Fitting a minibinder to CheW

The binder covers a surface of the Bacillota chemotaxis protein CheW made mostly of strands, where isoleucines and valines lie among charged and polar side chains.

The target sequence is: MRTATEREQYIECGIGDEKYGIPIQDIHEIIKMQEITRIPNVMPYVKGVINLRGKIVPVVSLRHIFRLSEEEYSKTTRIIVIHHQEDTVGIIVDRVNKVTTFSDIQPPPDRVGGVSGSFLVGIGLTGHDLVGILKLDQVLLHE

The starting binder, 65 residues long, is: NPTEHFELTDKDGNEYIQFLREGYLTVQRLEPPASEEDQSDVDGSAYPAKTLEEAEALARELLAR

Modelled complex:
Amino acid sequence: MRTATEREQYIECGIGDEKYGIPIQDIHEIIKMQEITRIPNVMPYVKGVINLRGKIVPVVSLRHIFRLSEEEYSKTTRIIVIHHQEDTVGIIVDRVNKVTTFSDIQPPPDRVGGVSGSFLVGIGLTGHDLVGILKLDQVLLHE
Amino acid sequence: NPTEHFELTDKDGNEYIQFLREGYLTVQRLEPPASEEDQSDVDGSAYPAKTLEEAEALARELLAR
Repeated sequence: MRTATEREQYIECGIGDEKYGIPIQDIHEIIKMQEITRIPNVMPYVKGVINLRGKIVPVVSLRHIFRLSEEEYSKTTRIIVIHHQEDTVGIIVDRVNKVTTFSDIQPPPDRVGGVSGSFLVGIGLTGHDLVGILKLDQVLLHE
Repeated sequence: NPTEHFELTDKDGNEYIQFLREGYLTVQRLEPPASEEDQSDVDGSAYPAKTLEEAEALARELLAR
């Protein structure tokens, strides 16, 4: 048990009809879509880089990593800048929903909505919602 | 440094999360409406702020409009 007085907080975000959670402690910031500078000869899921106040941050597409269809960006599309284990990477999500905690976290199934459970730490339960908690090590290191 | 962040609710009941990083406050609206007419310039934008006190005061001022 971590602490008796506090549960870890997550940002719930959306990709298509699915909900995913990212620990707030791993989030550097959340920003609007901005022009992404392409880099030649990189993996297709790497969209390019952005200039975040003088810092060059690579940006990846979760939709591509998850083998989902690409969609046009909208006014709600965001880049969640993650700082995890010395890495700083932006991930594109369709929207940012809420700050939440989970009453329970269950082991991930083999697949969730066509996405491999290997990308998940678990399934978080909050109210009547099921939220796939991203395994950032797997998401950021798949090669 | 622990993630410096805080939540605010504006007078209309809209919820936001703010992050303070490297001298900048970002403001992000939660559960945004589908309608583009309700989009705000403050949502998803970044503003200079050096301390958490400055960031909280600035965020409250921005969201009070």

All structures here, and all verdicts on binding, are computed rather than measured. Each mutant is made from and compared with the incumbent, the best design so far. Residues belong to the binder unless marked as the target's or CheW's.

Following Leu30→Phe + Glu36→Leu + Asp41→Ser, how does the binder compare with the starting design? It is predicted to bind far worse. These are all loop positions: Leu30 rests against target Asn97 and Lys98, while the others only graze CheW. The mutant cannot be placed reliably, so contacts cannot assign the blame.

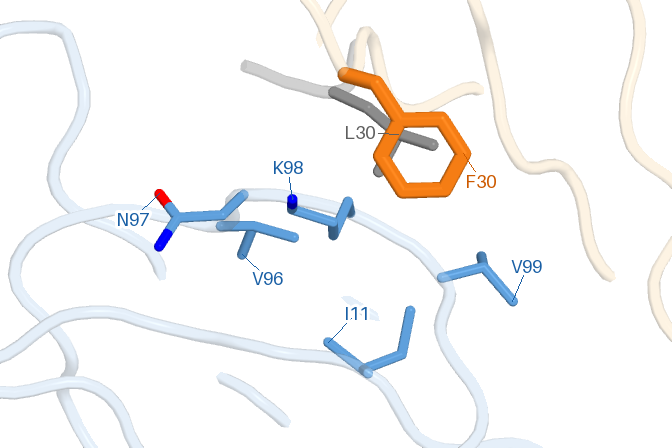
Leu30→Phe laid onto the earlier pose near target Asn97 and Lys98, with the old side chain gray, the new one orange and target residues blue. The close-ups each come from a single predicted structure, whose polar contacts are dashed; the text goes by what most predictions agree on, which may be fewer bonds.

Is the interaction likely to be reinforced by Thr26→Lys? No, it is predicted to be severely undermined. Thr26, on the third strand, lies against target Glu29, and the mutant has no dependable bound structure. Lysine might seem a natural partner for glutamate, but it may be too long here, or repelled by CheW's nearby Arg53.

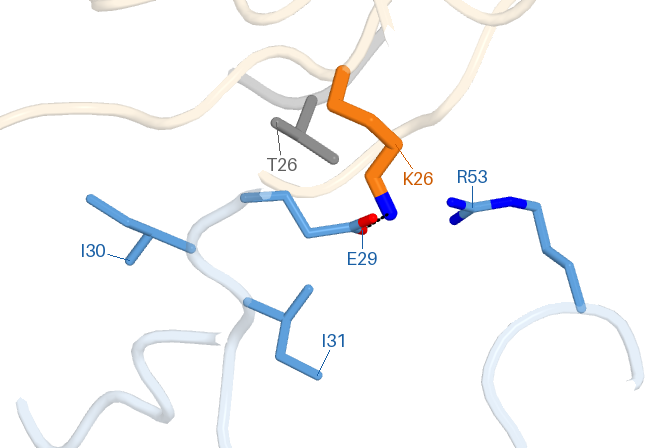
Thr26→Lys with target Glu29, Ile30, Ile31 and Arg53.

Is Glu7→Ile + Arg21→Lys better, worse or a tie? Far worse, by prediction. On the first strand, isoleucine keeps glutamate's contact with target Val99. On the second, lysine still touches target His28 but loses arginine's hydrogen bonds to the backbone of CheW's Ile27 and His28. Ile17 also leaves target Val99. Either mutation could be responsible.

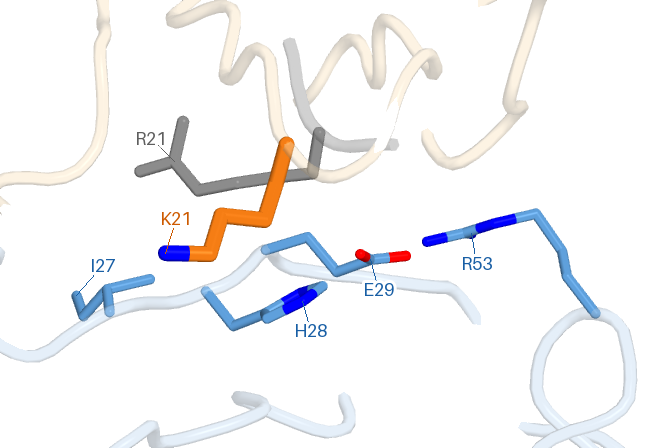
Arg21→Lys with target Ile27, His28, Glu29 and Arg53.

If the binder carries Thr3→Trp + Glu36→Gln, does binding get stronger? No, it is expected to weaken. Loop residue 3, previously without a steady partner, now meets target Gln25, His28 and His83, while residue 36 loses its faint touch on target Lys75. Elsewhere, Glu31's salt bridge to target Lys98 and Gly44's backbone bond to target Lys32 disappear, perhaps outweighing the new contacts.

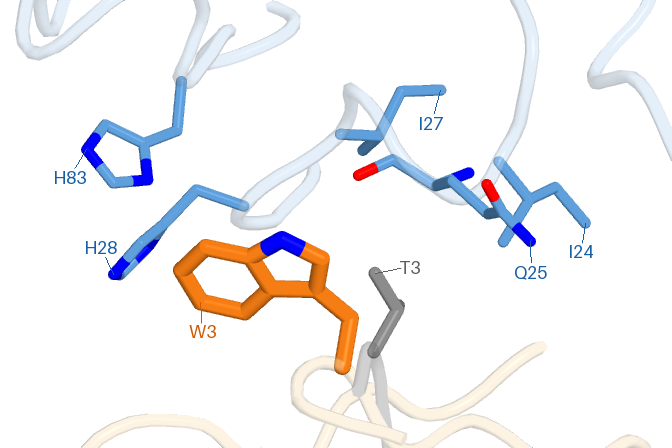
Thr3→Trp with target Gln25, His28 and His83.

After Glu7→Gln, how does binding compare with the incumbent's? It is predicted to be better, and this mutant becomes the incumbent. Both side chains lie against target Val99, so the contacts do not explain the gain. A neutral amide may simply cost less than a charge beside a hydrophobic valine.

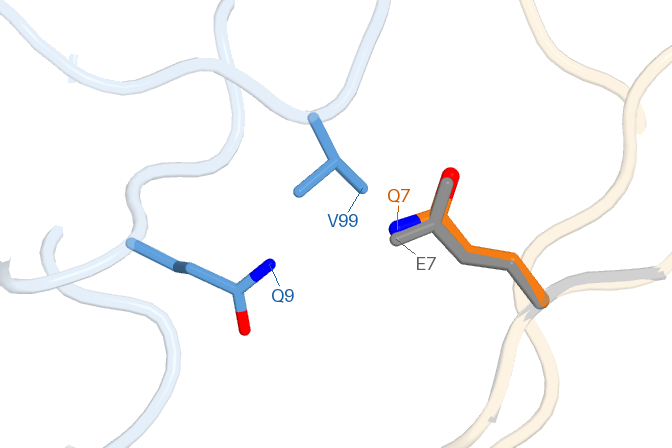
Glu7→Gln with target Gln9 and Val99.

Is Asp41→Gln + Gly44→Trp likely to reinforce the interaction? No, modelled binding falls sharply. Both positions lose their light contact with target Lys32, and Ile17, Thr26 and Gln28 part from target Val99, Glu29 and Val96, respectively. A bulky ring replacing glycine on the fourth strand may shift the sheet, though that mutation is not tested alone.

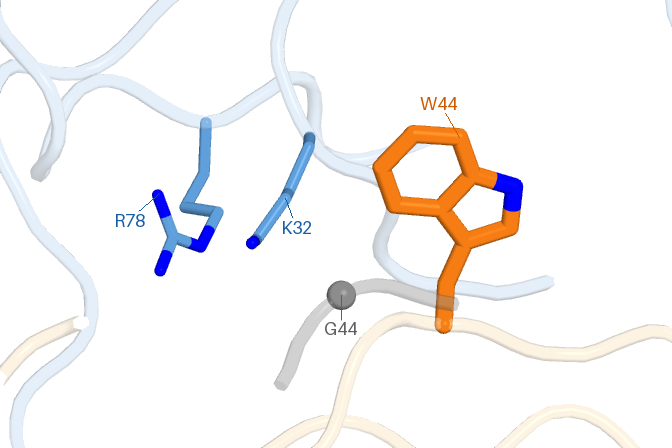
Gly44→Trp with target Lys32 and Arg78.

Does Tyr24→Leu + Glu31→Asn win, lose or tie? The prediction is a tie, so the incumbent stays. Leucine on the third strand keeps tyrosine's contact with target Arg53. Asn31 gives up the loop's salt bridge to target Lys98 but retains backbone hydrogen bonds to CheW's Val96 and Asn97. Arg21's bonds to the target backbone also vanish, suggesting that neither they nor the salt bridge are essential.

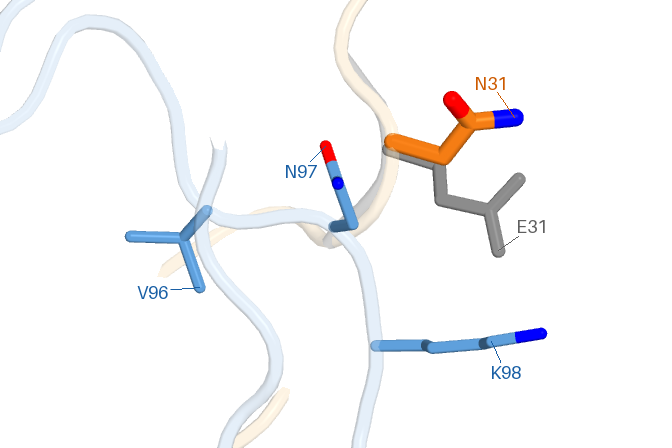
Glu31→Asn with target Val96, Asn97 and Lys98.

With Tyr24→Lys, would the binder hold on more tightly? No, it is predicted to bind far more weakly. Lysine, like tyrosine, lies against target Arg53. Since uncharged leucine appears tolerated here, the likelier trouble is the pairing of positive charges rather than the missing ring.

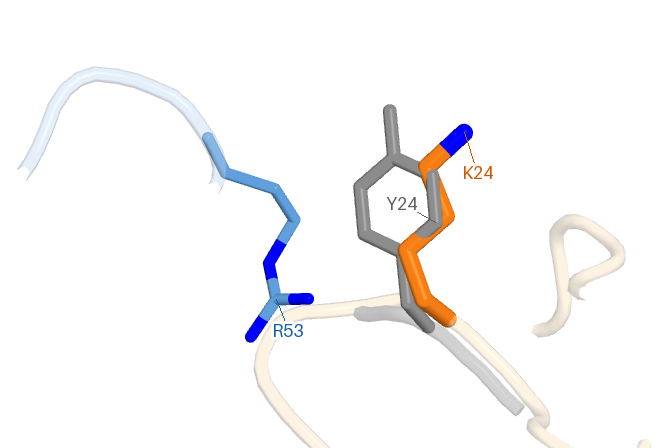
Tyr24→Lys with target Arg53.

How does Arg21→Asn + Thr26→Lys compare with the incumbent? Its computed binding is far worse. Asn21 touches target His28 without arginine's backbone bonds, and Lys26 meets target Glu29 without forming a salt bridge. Thr26→Lys is already damaging alone, so this says little about asparagine.

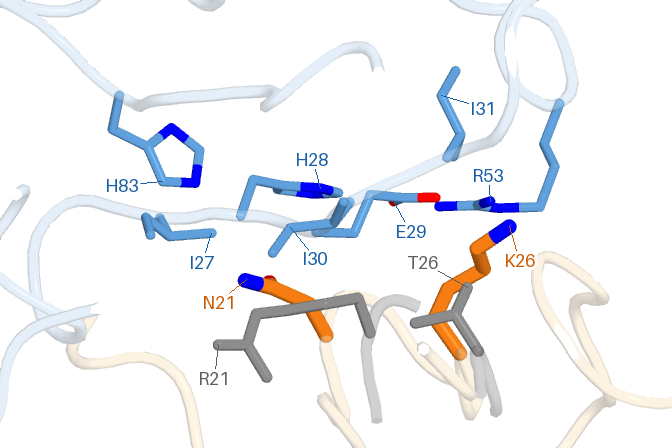
Arg21→Asn + Thr26→Lys with target His28, Glu29 and Arg53.

Should Arg21→Glu + Glu31→Gln reinforce the interaction? No, it is predicted to undermine it badly. Glu21 hydrogen-bonds to target His28, replacing arginine's bonds to the backbone. Gln31 keeps target Asn97 but loses Val96 and Lys98, and Glu22's salt bridge to target Arg53 breaks. The contacts single out no cause.

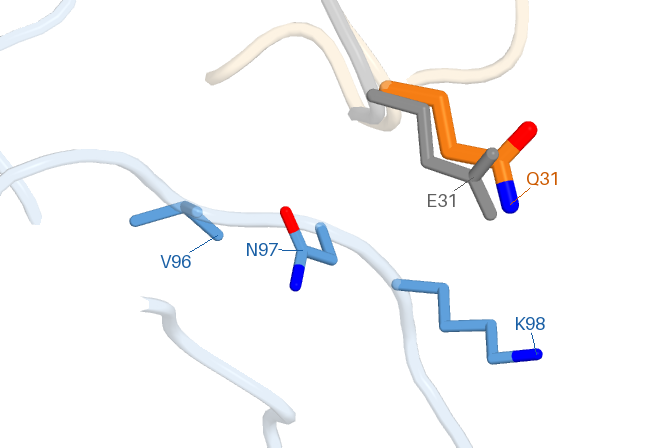
Glu31→Gln with target Val96, Asn97 and Lys98.

Would you call Phe19→His better, worse or a tie? Far worse, in the prediction. From the second strand, Phe19 lies across target Ile24, Ile27, Glu29 and Ile30, whereas the mutant yields no trustworthy complex. A smaller, more polar ring probably suits this largely hydrophobic patch poorly.

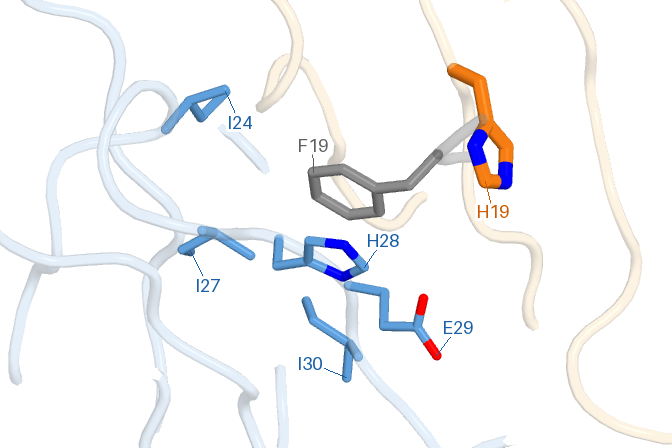
Phe19→His with target Ile24, Ile27, Glu29 and Ile30.

If the binder carries Arg21→Tyr + Glu31→Asn + Val42→Ala, does binding strengthen? Yes, it is predicted to, and all three mutations carry forward. Tyr21 lacks arginine's backbone bonds but stays against target His28 and hydrogen-bonds to target Lys55. Thr3 and Phe19 now touch that histidine too. Asn31 keeps the backbone bond to target Asn97 while releasing Val96 and Lys98, and loop residue 42 has no steady contact before or after. Fuller enclosure of the histidine may explain the gain, but no mutation can claim it alone.

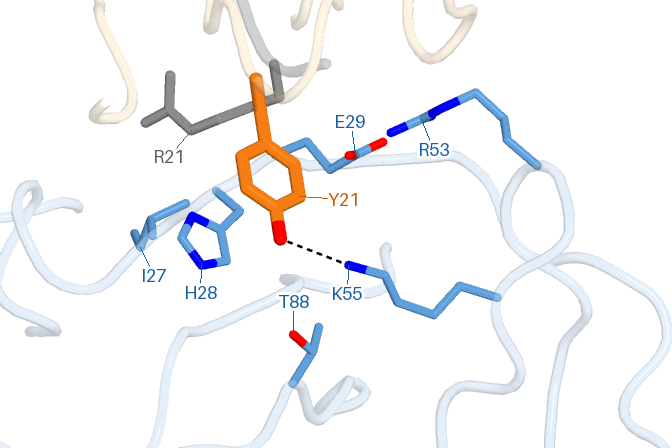
Arg21→Tyr with target His28, Arg53 and Lys55.

Following Gln28→Ser, how does the binder measure up? It is predicted to bind comparably, and the incumbent stays. Gln28, on the third strand, touches target Ile30 and Val96 and hydrogen-bonds to target Arg78. The shorter serine reaches only the isoleucine, but a new hydrogen bond to its backbone may compensate.

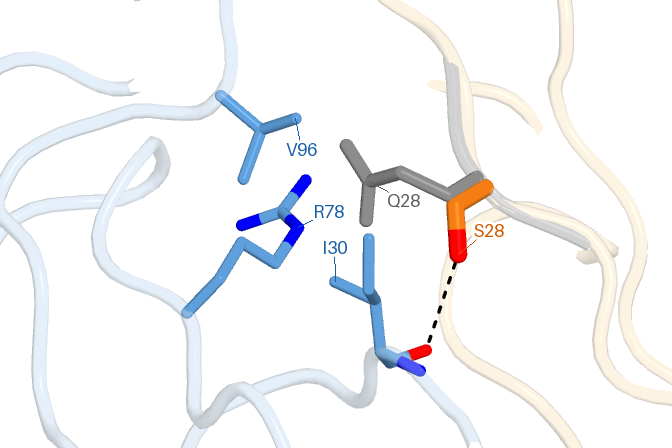
Gln28→Ser with target Ile30, Arg78 and Val96.

Is the interaction likely to gain from Gln28→Thr + Leu30→Asp + Ala46→Asp? No, it is expected to suffer greatly. Thr28 keeps only glancing contacts. Asp30 trades contact with target Asn97 for a hydrogen bond to the backbone of target Val99. On the fourth strand, residue 46 goes from brushing target Arg53 to forming a salt bridge with it, but sits close to CheW's negative Glu29. That repulsion and the loss of leucine's hydrophobic surface are both plausible causes.

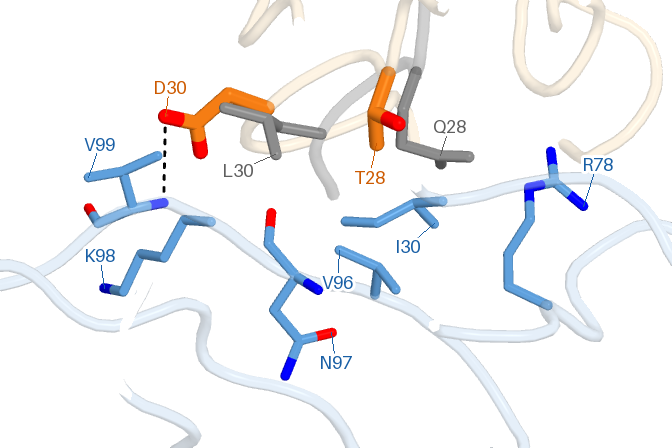
Leu30→Asp + Gln28→Thr with target Ile30, Arg78, Lys98 and Val99.

Does Pro32→Val + Ala34→Glu + Asp41→Glu come out better, worse or level? Level, by prediction, so it is not kept. Pro32 only skims target Thr76 and Val96, and none of the new loop residues contacts CheW steadily, which may be why so little changes.

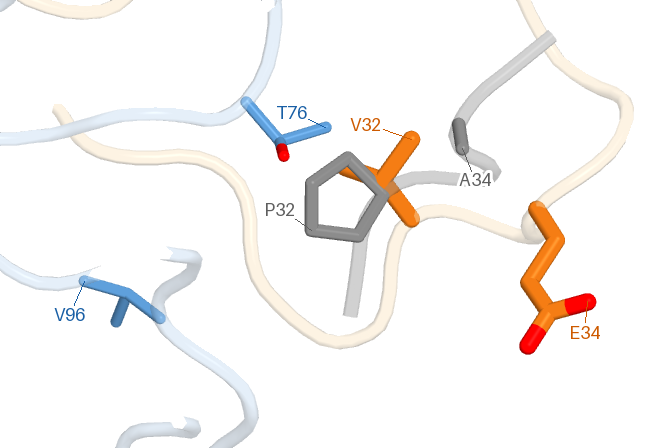
Pro32→Val + Ala34→Glu with target Thr76 and Val96.

Would Gln7→His make binding stronger? No, modelled binding weakens. Histidine still touches target Val99, but Ile17 and Phe19 both lose target Ile24. Removing glutamate's charge is apparently not the whole story here: a rigid ring may seat the sheet less well than flexible glutamine.

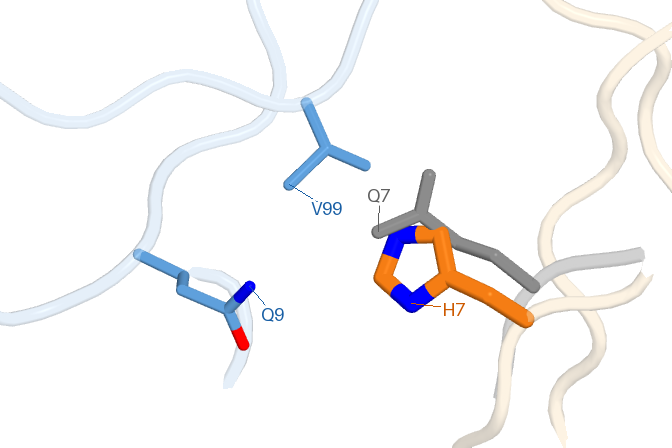
Gln7→His with target Gln9 and Val99.

After Tyr16→Trp + Gln39→Ile, how does the binder compare with the incumbent? It is predicted to bind better, and both mutations are kept. Residue 16, on the second strand, has no steady target contact in either form. Loop residue 39, formerly free of CheW, now rests on target Lys75, perhaps along its hydrocarbon stem. Asp43's backbone bond moves from target Lys32 to Arg78, and Ser45 bonds to that lysine instead. Either mutation could contribute.

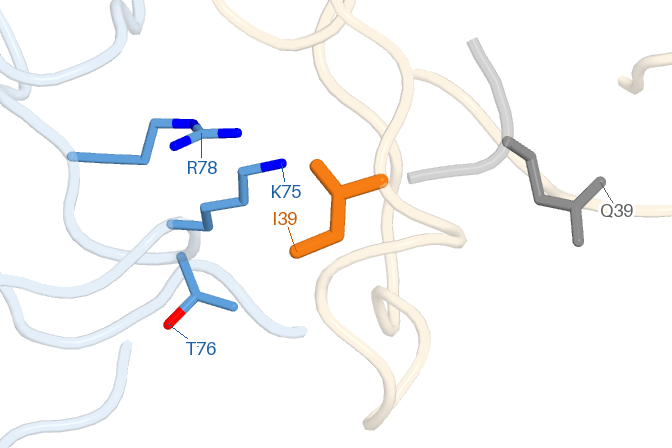
Gln39→Ile near target Lys75, Thr76 and Arg78, with the earlier binder laid onto the mutant's pose.

This last mutant is the best design overall, with a confidently modelled interface and far better predicted binding than the start. It carries Glu7→Gln + Tyr16→Trp + Arg21→Tyr + Glu31→Asn + Gln39→Ile + Val42→Ala.

Its sequence is: NPTEHFQLTDKDGNEWIQFLYEGYLTVQRLNPPASEEDISDADGSAYPAKTLEEAEALARELLAR

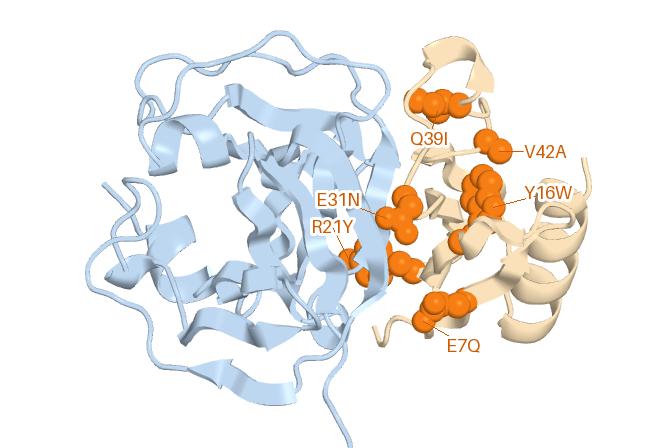
The final complex, with CheW pale blue, the binder pale orange and side chains that differ from the start as orange spheres.

Against this surface, the predictions favor a hydrophobic center, with Phe19 over target Ile24, Ile27 and Ile30, and Ile17 reaching target Ile11 and Val99. Around it they prefer uncharged side chains: glutamine at 7, threonine at 26, tyrosine or possibly leucine at 24, and glutamine or serine at 28. Combined mutations lend less direct support to Tyr21 by target His28 and Lys55, Leu30 by target Asn97 and Lys98, and Ile39 on target Lys75. At 31, a backbone bond to target Asn97 persists while the salt bridge seems dispensable.

The predictions disfavor lysine at 24 or 26, near CheW's Arg53, and histidine at 7 or 19. Less certainly, they also discourage replacing Leu30, adding bulk at 44 or placing an acid at 46 beside target Glu29.